Our target is a 4-oxalocrotonate tautomerase domain-containing protein from Candidatus Berkelbacteria: MKVFVWIYGMPVLPEKEAYEVLGVLNTSIKNSVARHFVDITADNVKTYIDQHTWSSTQGRIIDVIIDGLPSADEGTEDAVKENVSACIKVIAGKWLPELKKTRVTIRTHEVPA

We start from this nanobody: QVQLQESGGGLVQAGGSLRLSCAASGRTLSILSMGWFRQAPGKEREFVTAIRIVSGSANYADSVKGRFTISRDNAKNTAYLQMNSLKPEDTAVYYCAGSNFVPRGGTLDVDYWGQGTQVTVSS

The two are predicted to dock like this:
Amino acid sequence: MKVFVWIYGMPVLPEKEAYEVLGVLNTSIKNSVARHFVDITADNVKTYIDQHTWSSTQGRIIDVIIDGLPSADEGTEDAVKENVSACIKVIAGKWLPELKKTRVTIRTHEVPA
Amino acid sequence: QVQLQESGGGLVQAGGSLRLSCAASGRTLSILSMGWFRQAPGKEREFVTAIRIVSGSANYADSVKGRFTISRDNAKNTAYLQMNSLKPEDTAVYYCAGSNFVPRGGTLDVDYWGQGTQVTVSS
């Protein structure tokens, strides 16, 4: 089973710091997603982080799309969203001084019959 | 890869106050919450409090609500536990705890433990 995590709106980080920061972020997001699902390991999670130099006068919005999770109760989905949002803010927050919000959208697949 | 170091323990009379500190060092980038557990002689380690690093929201065990306050200083990677109105039953070794996850279910799923600091409350 593969789960995909797409992260949009991240700033371009300095090259040397980018490898450590994005590496820690990647690992932490994979673990946050996998933690609540018995059949998903961090290796089943693919994380893609889009970096760009855009700036907005209205502040920065980070969009996260998590695709391929099994259906789960609302409490579990909320925990995944909170952990993923917290990872971004804690790990990359130094480079997000104008962060307006982080939006996390979870797309589940249907439970097999 | 993460070290947690407690300080501030000691002997205090009932009704007194102590402030514990826990400094995190090493690979701290992924710590999302910090908290405190305690263990009295002959008892199991029990949850005391936890704080979310980002929001600063905190959870407390019923036995310490209104008397203990957790706070954090994110720039120093340090959590603080202000303990007021101490009672003899608060006597325990207090362990700092760190987690790669936010608290859930009124407790903390601990990834990193400190060495512990003794708090003794005399009557």
């Amino acid at each position: 089973m593969k789960v995909f995590v797409w992260i949009y709106g991240m700033p371009v980080l300095p090259e040397k710091e980018a490898y450590e920061v994005l590496g820690v972020l990647n690992t932490s997001i994979k673990n946050s997603v996998a933690r609540h699902f018995v059949d998903i390991t961090a290796d089943n999670v693919k994380t893609y982080i889009d970096q760009h130099t855009w700036s907005s006068t209205q502040g920065r919005i980070i969009d996260v799309i998590i695709d391929g999770l099994p259906s789960a109760d609302e409490g579990t989905e909320d925990a995944v969203k909170e952990n993923v949002s917290a990872c971004i803010k804690v790990i990359a927050g130094k480079w997000l001084p104008e962060l307006k919000k982080t939006r996390v959208t979870i797309r589940t697949h249907e439970v097999p019959a | 890869q993460v070290q947690l170091q407690e300080s501030g323990g000691g002997l205090v009379q009932a009704g007194g106050s102590l402030r514990l500190s826990c400094a995190a060092s090493g690979r701290t980038l992924s710590i999302l919450s910090m908290g405190w557990f305690r263990q009295a002689p002959g008892k199991e380690r029990e949850f005391v409090t936890a704080i979310r690093i980002v929001s600063g929201s905190a959870n407390y065990a019923d036995s310490v609500k209104g008397r203990f306050t957790i706070s954090r200083d994110n720039a120093k990677n340090t959590a603080y536990l202000q303990m007021n109105s101490l009672k003899p039953e608060d006597t325990a070794v207090y362990y700092c705890a760190g987690s790669n996850f936010v608290p859930r279910g009124g407790t903390l799923d601990v990834d990193y433990w400190g060495q512990g600091t003794q708090v003794t409350v005399s009557s």

Residues are numbered sequentially along each chain, without an antibody scheme. Every structure and every effect on binding here is a computer prediction, and nothing is measured.

The site lies on the target's helices. From the nanobody's CDR1, L29 rests on target V24, and L32 on A86, C87 and V90. From CDR2, R52 forms a salt bridge with target E82, while V54 lies against A86 and K89. In CDR3, F101 leans on target R35 and N83, V102 on E82 and N83, and R104 on H36 and A79, while D109 pairs with R35. Each variant is made from the best design so far, our baseline.

## Variant 1: F101D/R104S

F101D/R104S underperforms the starting design in silico. It gives up the ring against target R35 and N83, along with the arginine that hydrogen-bonds to target H36, and no reliable pose emerges. Short polar side chains probably cover this surface poorly.

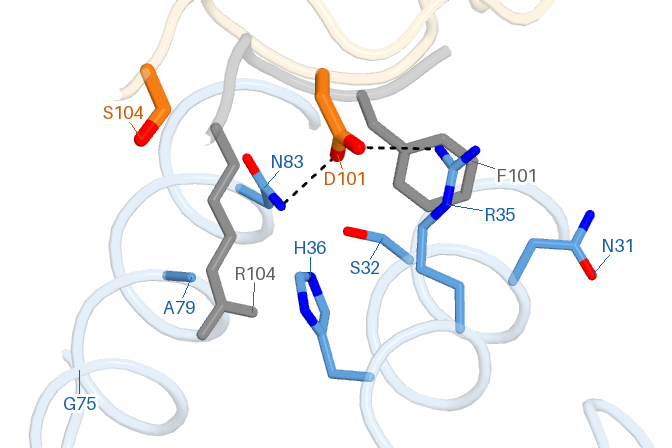
F101D/R104S near target R35, H36 and N83, with old side chains gray, new ones orange and target residues blue. The close-ups each come from a single predicted structure, whose polar contacts are dashed; the text counts only contacts that most of the models share.

## Variant 2: F101Y/D109S

F101Y/D109S comes out about level with the baseline, which we keep. Tyrosine retains the contacts with target R35 and N83 and adds S32, and binder V54 now reaches target V90. Serine trades the salt bridge to R35 for a hydrogen bond, so gains and losses may cancel.

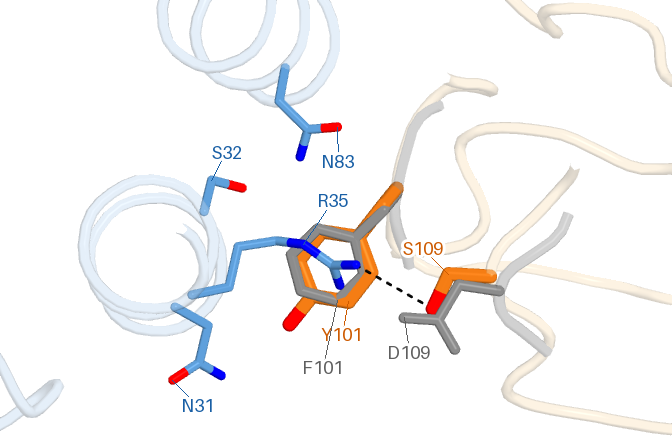
F101Y/D109S beside target S32, R35 and N83.

## Variant 3: L32I/F101Y

With L32I/F101Y, the prediction hardly moves and the baseline stays. Isoleucine covers target A86, C87 and V90 as leucine does. Tyrosine adds a hydrogen bond to target R35, with no evident net benefit.

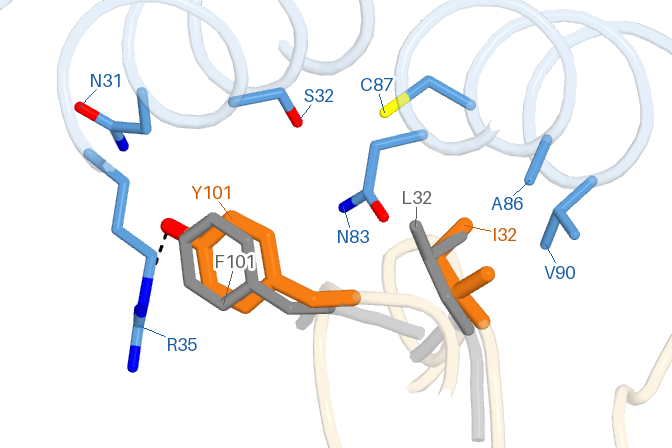
L32I/F101Y with target R35, N83, A86, C87 and V90.

## Variant 4: L29F/R52L

L29F/R52L underperforms in silico, and its placement on the target is uncertain. Leucine cannot replace the salt bridge to target E82, and phenylalanine may be too bulky against target V24. Either could be responsible.

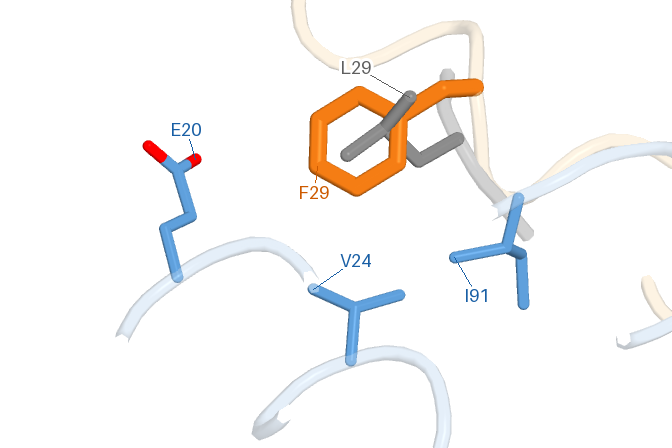
L29F near target E20, V24 and I91.

## Variant 5: R52K/F101I

R52K/F101I outperforms the starting design in silico and becomes our baseline. Lysine keeps the salt bridge to target E82 and also lies against that residue. Isoleucine holds the contacts with target R35 and N83, so an aromatic ring seems unnecessary. Binder D109 loses its packing against R35 but keeps the charge pair. We cannot say which substitution brings the gain.

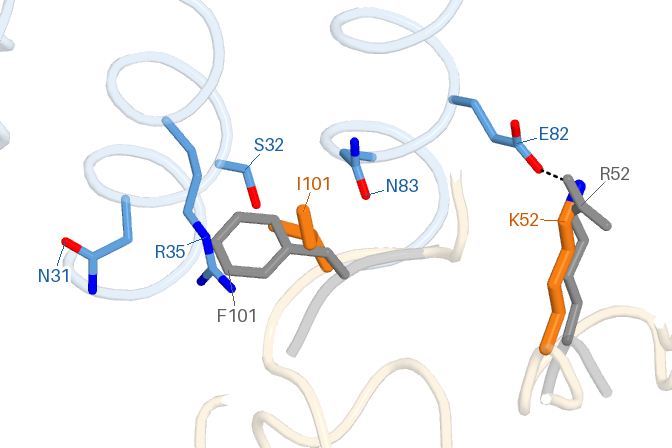
R52K/F101I beside target R35, E82 and N83.

## Variant 6: L29V/R104Y

Next comes L29V/R104Y, which underperforms in silico and has no dependable pose. In the new baseline, binder R104 hydrogen-bonds to target T76 and rests on T76 and A79. A rigid tyrosine may not follow that path, and the shorter valine may fall short of target V24.

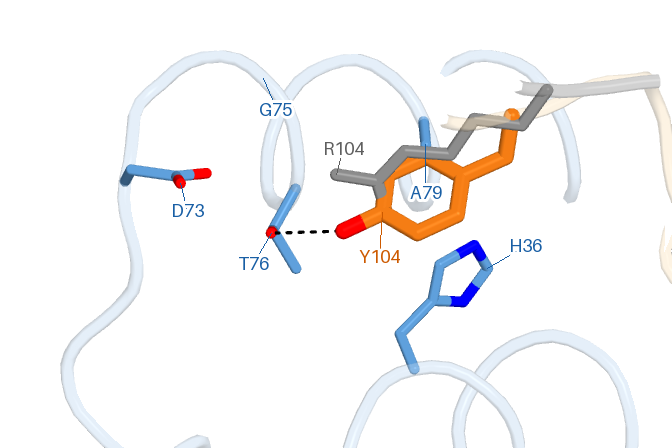
R104Y near target H36, T76 and A79.

## Variant 7: V102A/D111N

V102A/D111N underperforms in silico by a wide margin. In the baseline, binder V102 sits against target E82 and makes a backbone hydrogen bond to N83, while binder D111 forms a salt bridge with target R35. Trimming the valine and neutralizing the aspartate plausibly loosens CDR3 at both points, though the variant's pose is too uncertain to check.

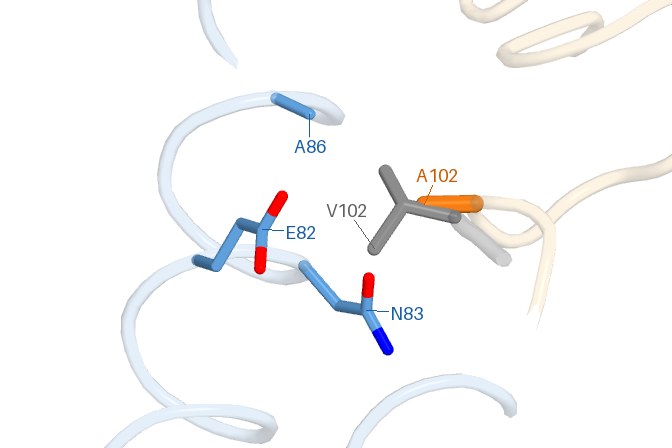
V102A beside target E82, N83 and A86.

## Variant 8: S99Y/V102A

S99Y/V102A also underperforms heavily in silico, without a convincing pose. Binder S99 only grazes target R35, and tyrosine may crowd that space. Two large losses now share V102A, which suggests that the valine's contact with target E82 matters, although neither variant isolates it.

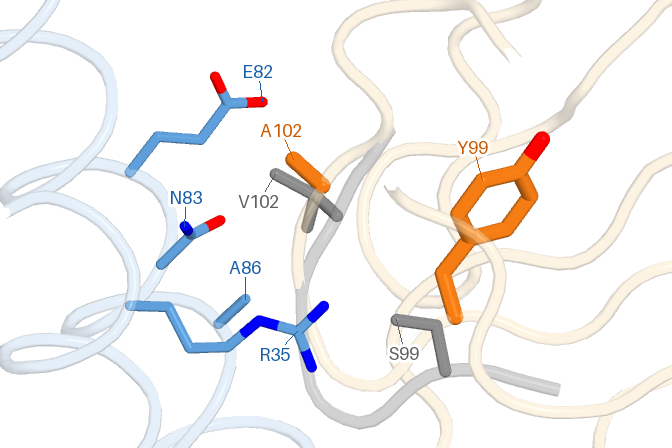
S99Y/V102A with target R35, E82 and N83.

## Variant 9: R104A/G106K

With R104A/G106K, the design underperforms in silico and cannot be placed reliably. Alanine removes the long side chain that meets target T76 and A79. Binder position 106 has no lasting target contact in the baseline, and a positive charge there apparently does not compensate.

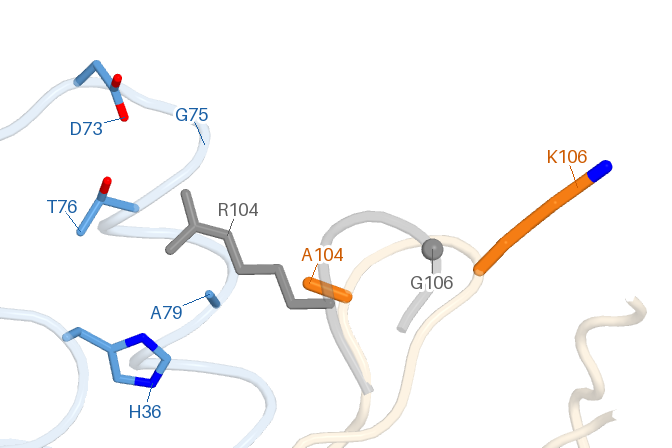
R104A/G106K near target D73, T76 and A79.

## Variant 10: I31D/V54T

I31D/V54T underperforms sharply in silico, leaving the pose unresolved. Binder I31 brushes target V90, and binder V54 lies on target A86 and K89. Both substitutions bring polar groups toward a largely nonpolar patch, where shedding water is probably costly.

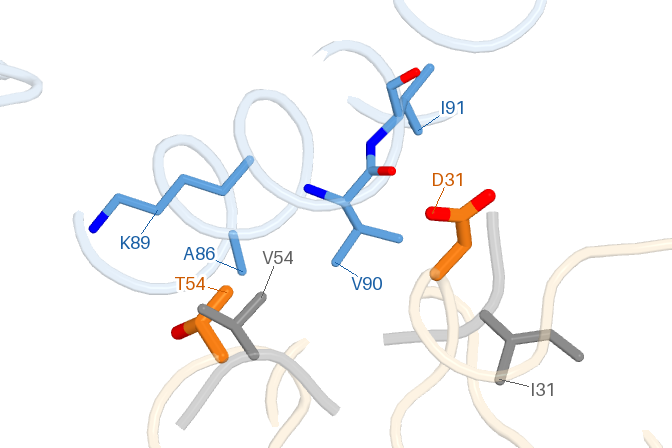
I31D/V54T laid onto the baseline's pose, near target A86, K89 and V90.

## Variant 11: D109E/D111G

D109E/D111G greatly underperforms in silico, with no trustworthy pose. Both baseline aspartates form salt bridges with target R35, and D109 adds a backbone hydrogen bond. Glutamate carries one charge farther out, while glycine removes the other and frees the backbone, so the arrangement around R35 may come apart.

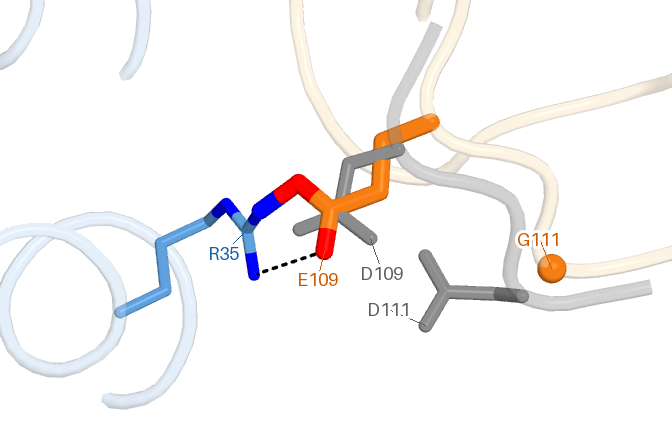
D109E/D111G beside target R35.

## Variant 12: S30N/L32H

Now take S30N/L32H, which underperforms severely in silico and finds no clear placement. Binder S30 only skims target S28 and I91, whereas L32 covers target A86, C87 and V90. A polar histidine on that hydrophobic patch is the likelier cause, given that isoleucine is tolerated there.

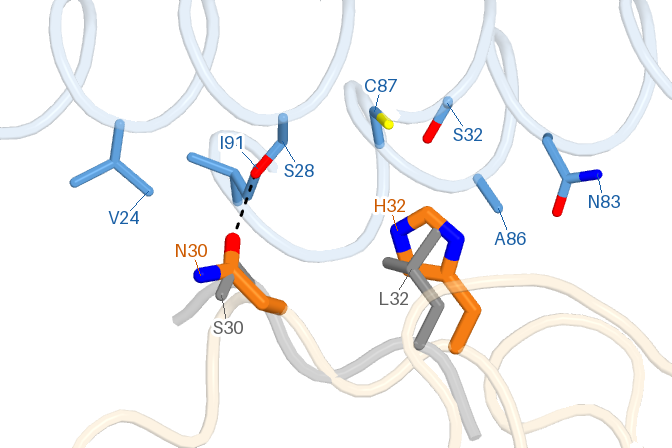
S30N/L32H with target S28, A86, C87 and I91.

## Variant 13: I101T/V102Y

I101T/V102Y underperforms in silico by a long way, and its pose is doubtful. Threonine offers target R35 and N83 less nonpolar surface, and tyrosine may not fit where valine meets target E82. Both smaller and larger residues at binder position 102 now accompany large losses, suggesting a tight fit.

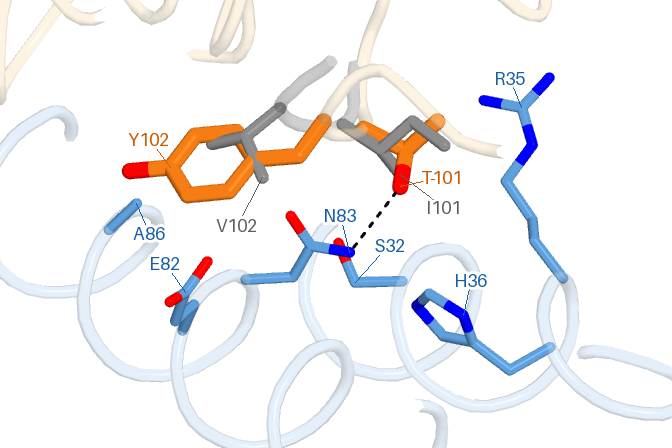
I101T/V102Y near target R35, E82 and N83.

## Variant 14: I101M/G106R

I101M/G106R outperforms the baseline in silico, and we carry both substitutions forward. Methionine meets target R35 and N83 as isoleucine does, and its flexible chain may settle there better. Binder R106 finds no lasting partner, while R104 loses its hydrogen bond to target T76 and D109 its backbone hydrogen bond to R35. The contacts alone do not explain the gain.

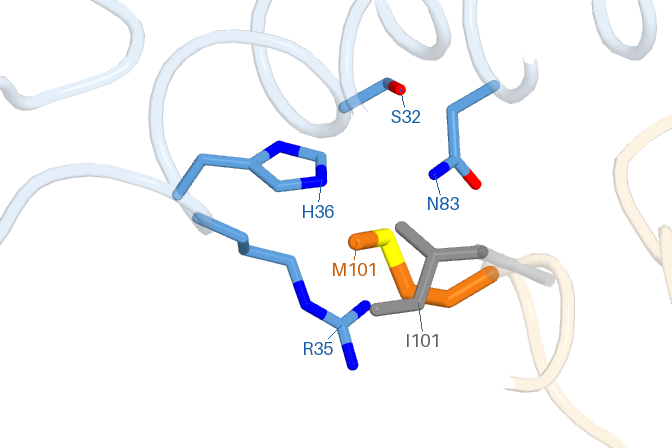
I101M beside target S32, R35, H36 and N83.

## Variant 15: L29E/V54K

L29E/V54K strongly underperforms in silico and yields no credible pose. Glutamate replaces the leucine on target V24, and lysine replaces the valine on target A86 and K89. Burying charge is the likely problem, perhaps with repulsion from K89 as well.

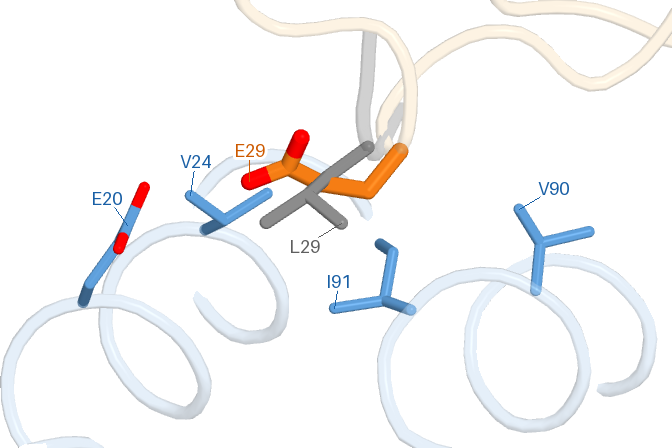
L29E laid onto the baseline's pose, near target E20, V24 and I91.

## Variant 16: S33A/S55N

S33A/S55N outperforms in silico by a large margin and becomes the baseline. Neither position holds a consistent target contact before or after, but binder V54 gains one with target V90. The substitutions adjoin binder L32 and V54 and may help position their loops. That is conjecture, since the same V90 contact appears in variant 2 without a net gain.

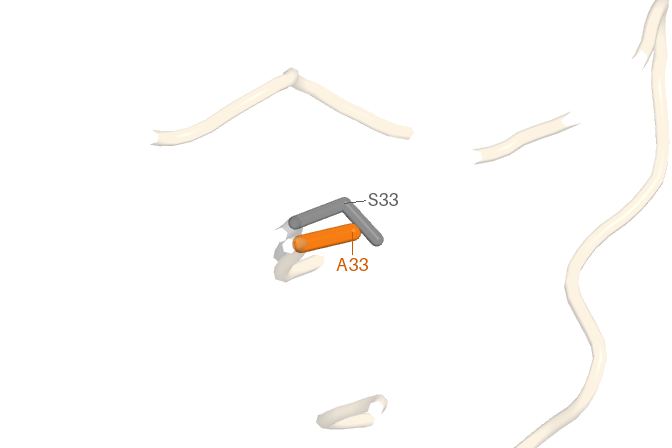
S33A, with no target residue close enough to be drawn.

## Variant 17: A58T/M101I

A58T/M101I underperforms in silico, so the baseline stands. Isoleucine touches target R35 and N83 just as methionine does, and binder position 58 has no persistent contact either way, so the contacts offer no explanation. A preference for methionine would fit variant 14, but each comparison includes a second substitution.

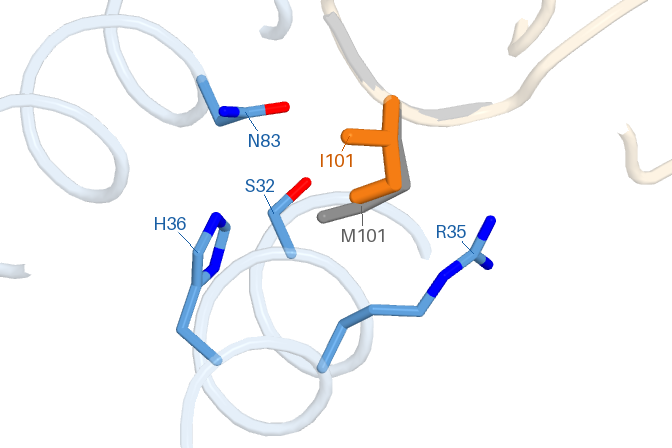
M101I beside target S32, R35, H36 and N83.

## What this target wants

The best design comes from variant 16. It carries S33A/R52K/S55N/F101M/G106R, far outperforms the start in silico, and has a confidently predicted interface: QVQLQESGGGLVQAGGSLRLSCAASGRTLSILAMGWFRQAPGKEREFVTAIKIVNGSANYADSVKGRFTISRDNAKNTAYLQMNSLKPEDTAVYYCAGSNMVPRGRTLDVDYWGQGTQVTVSS

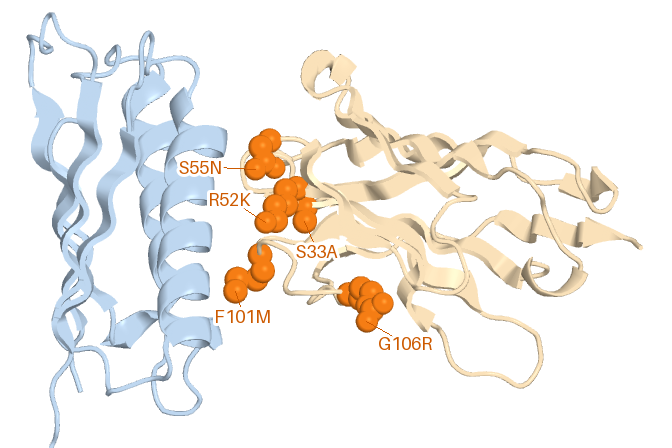
The final complex, with the target pale blue, the binder pale orange and side chains that differ from the start as orange spheres.

Because substitutions come in pairs, lessons about single positions remain inferences. The predictions favor medium-sized aliphatic side chains on the target's nonpolar patch: binder L29 on target V21, V24 and I91, L32 on A86, C87 and V90, I53 on V90, and V54 on A86, K89 and V90. They also favor complementary charges, with lysine at binder position 52 for target E82, and aspartates at 109 and 111 for target R35.

In CDR3, the preferred arrangement is a sizeable hydrophobic residue at 101, probably methionine, against target R35 and N83, valine at 102 with its backbone hydrogen bond to N83, and arginine at 104 over target A79. Residues outside the contacts deserve attention too, since binder A33 and N55 together give the largest predicted step forward.

The predictions argue against putting polar or charged groups on the nonpolar patch, resizing binder V102, replacing R104, or removing the charges that face target E82 and R35.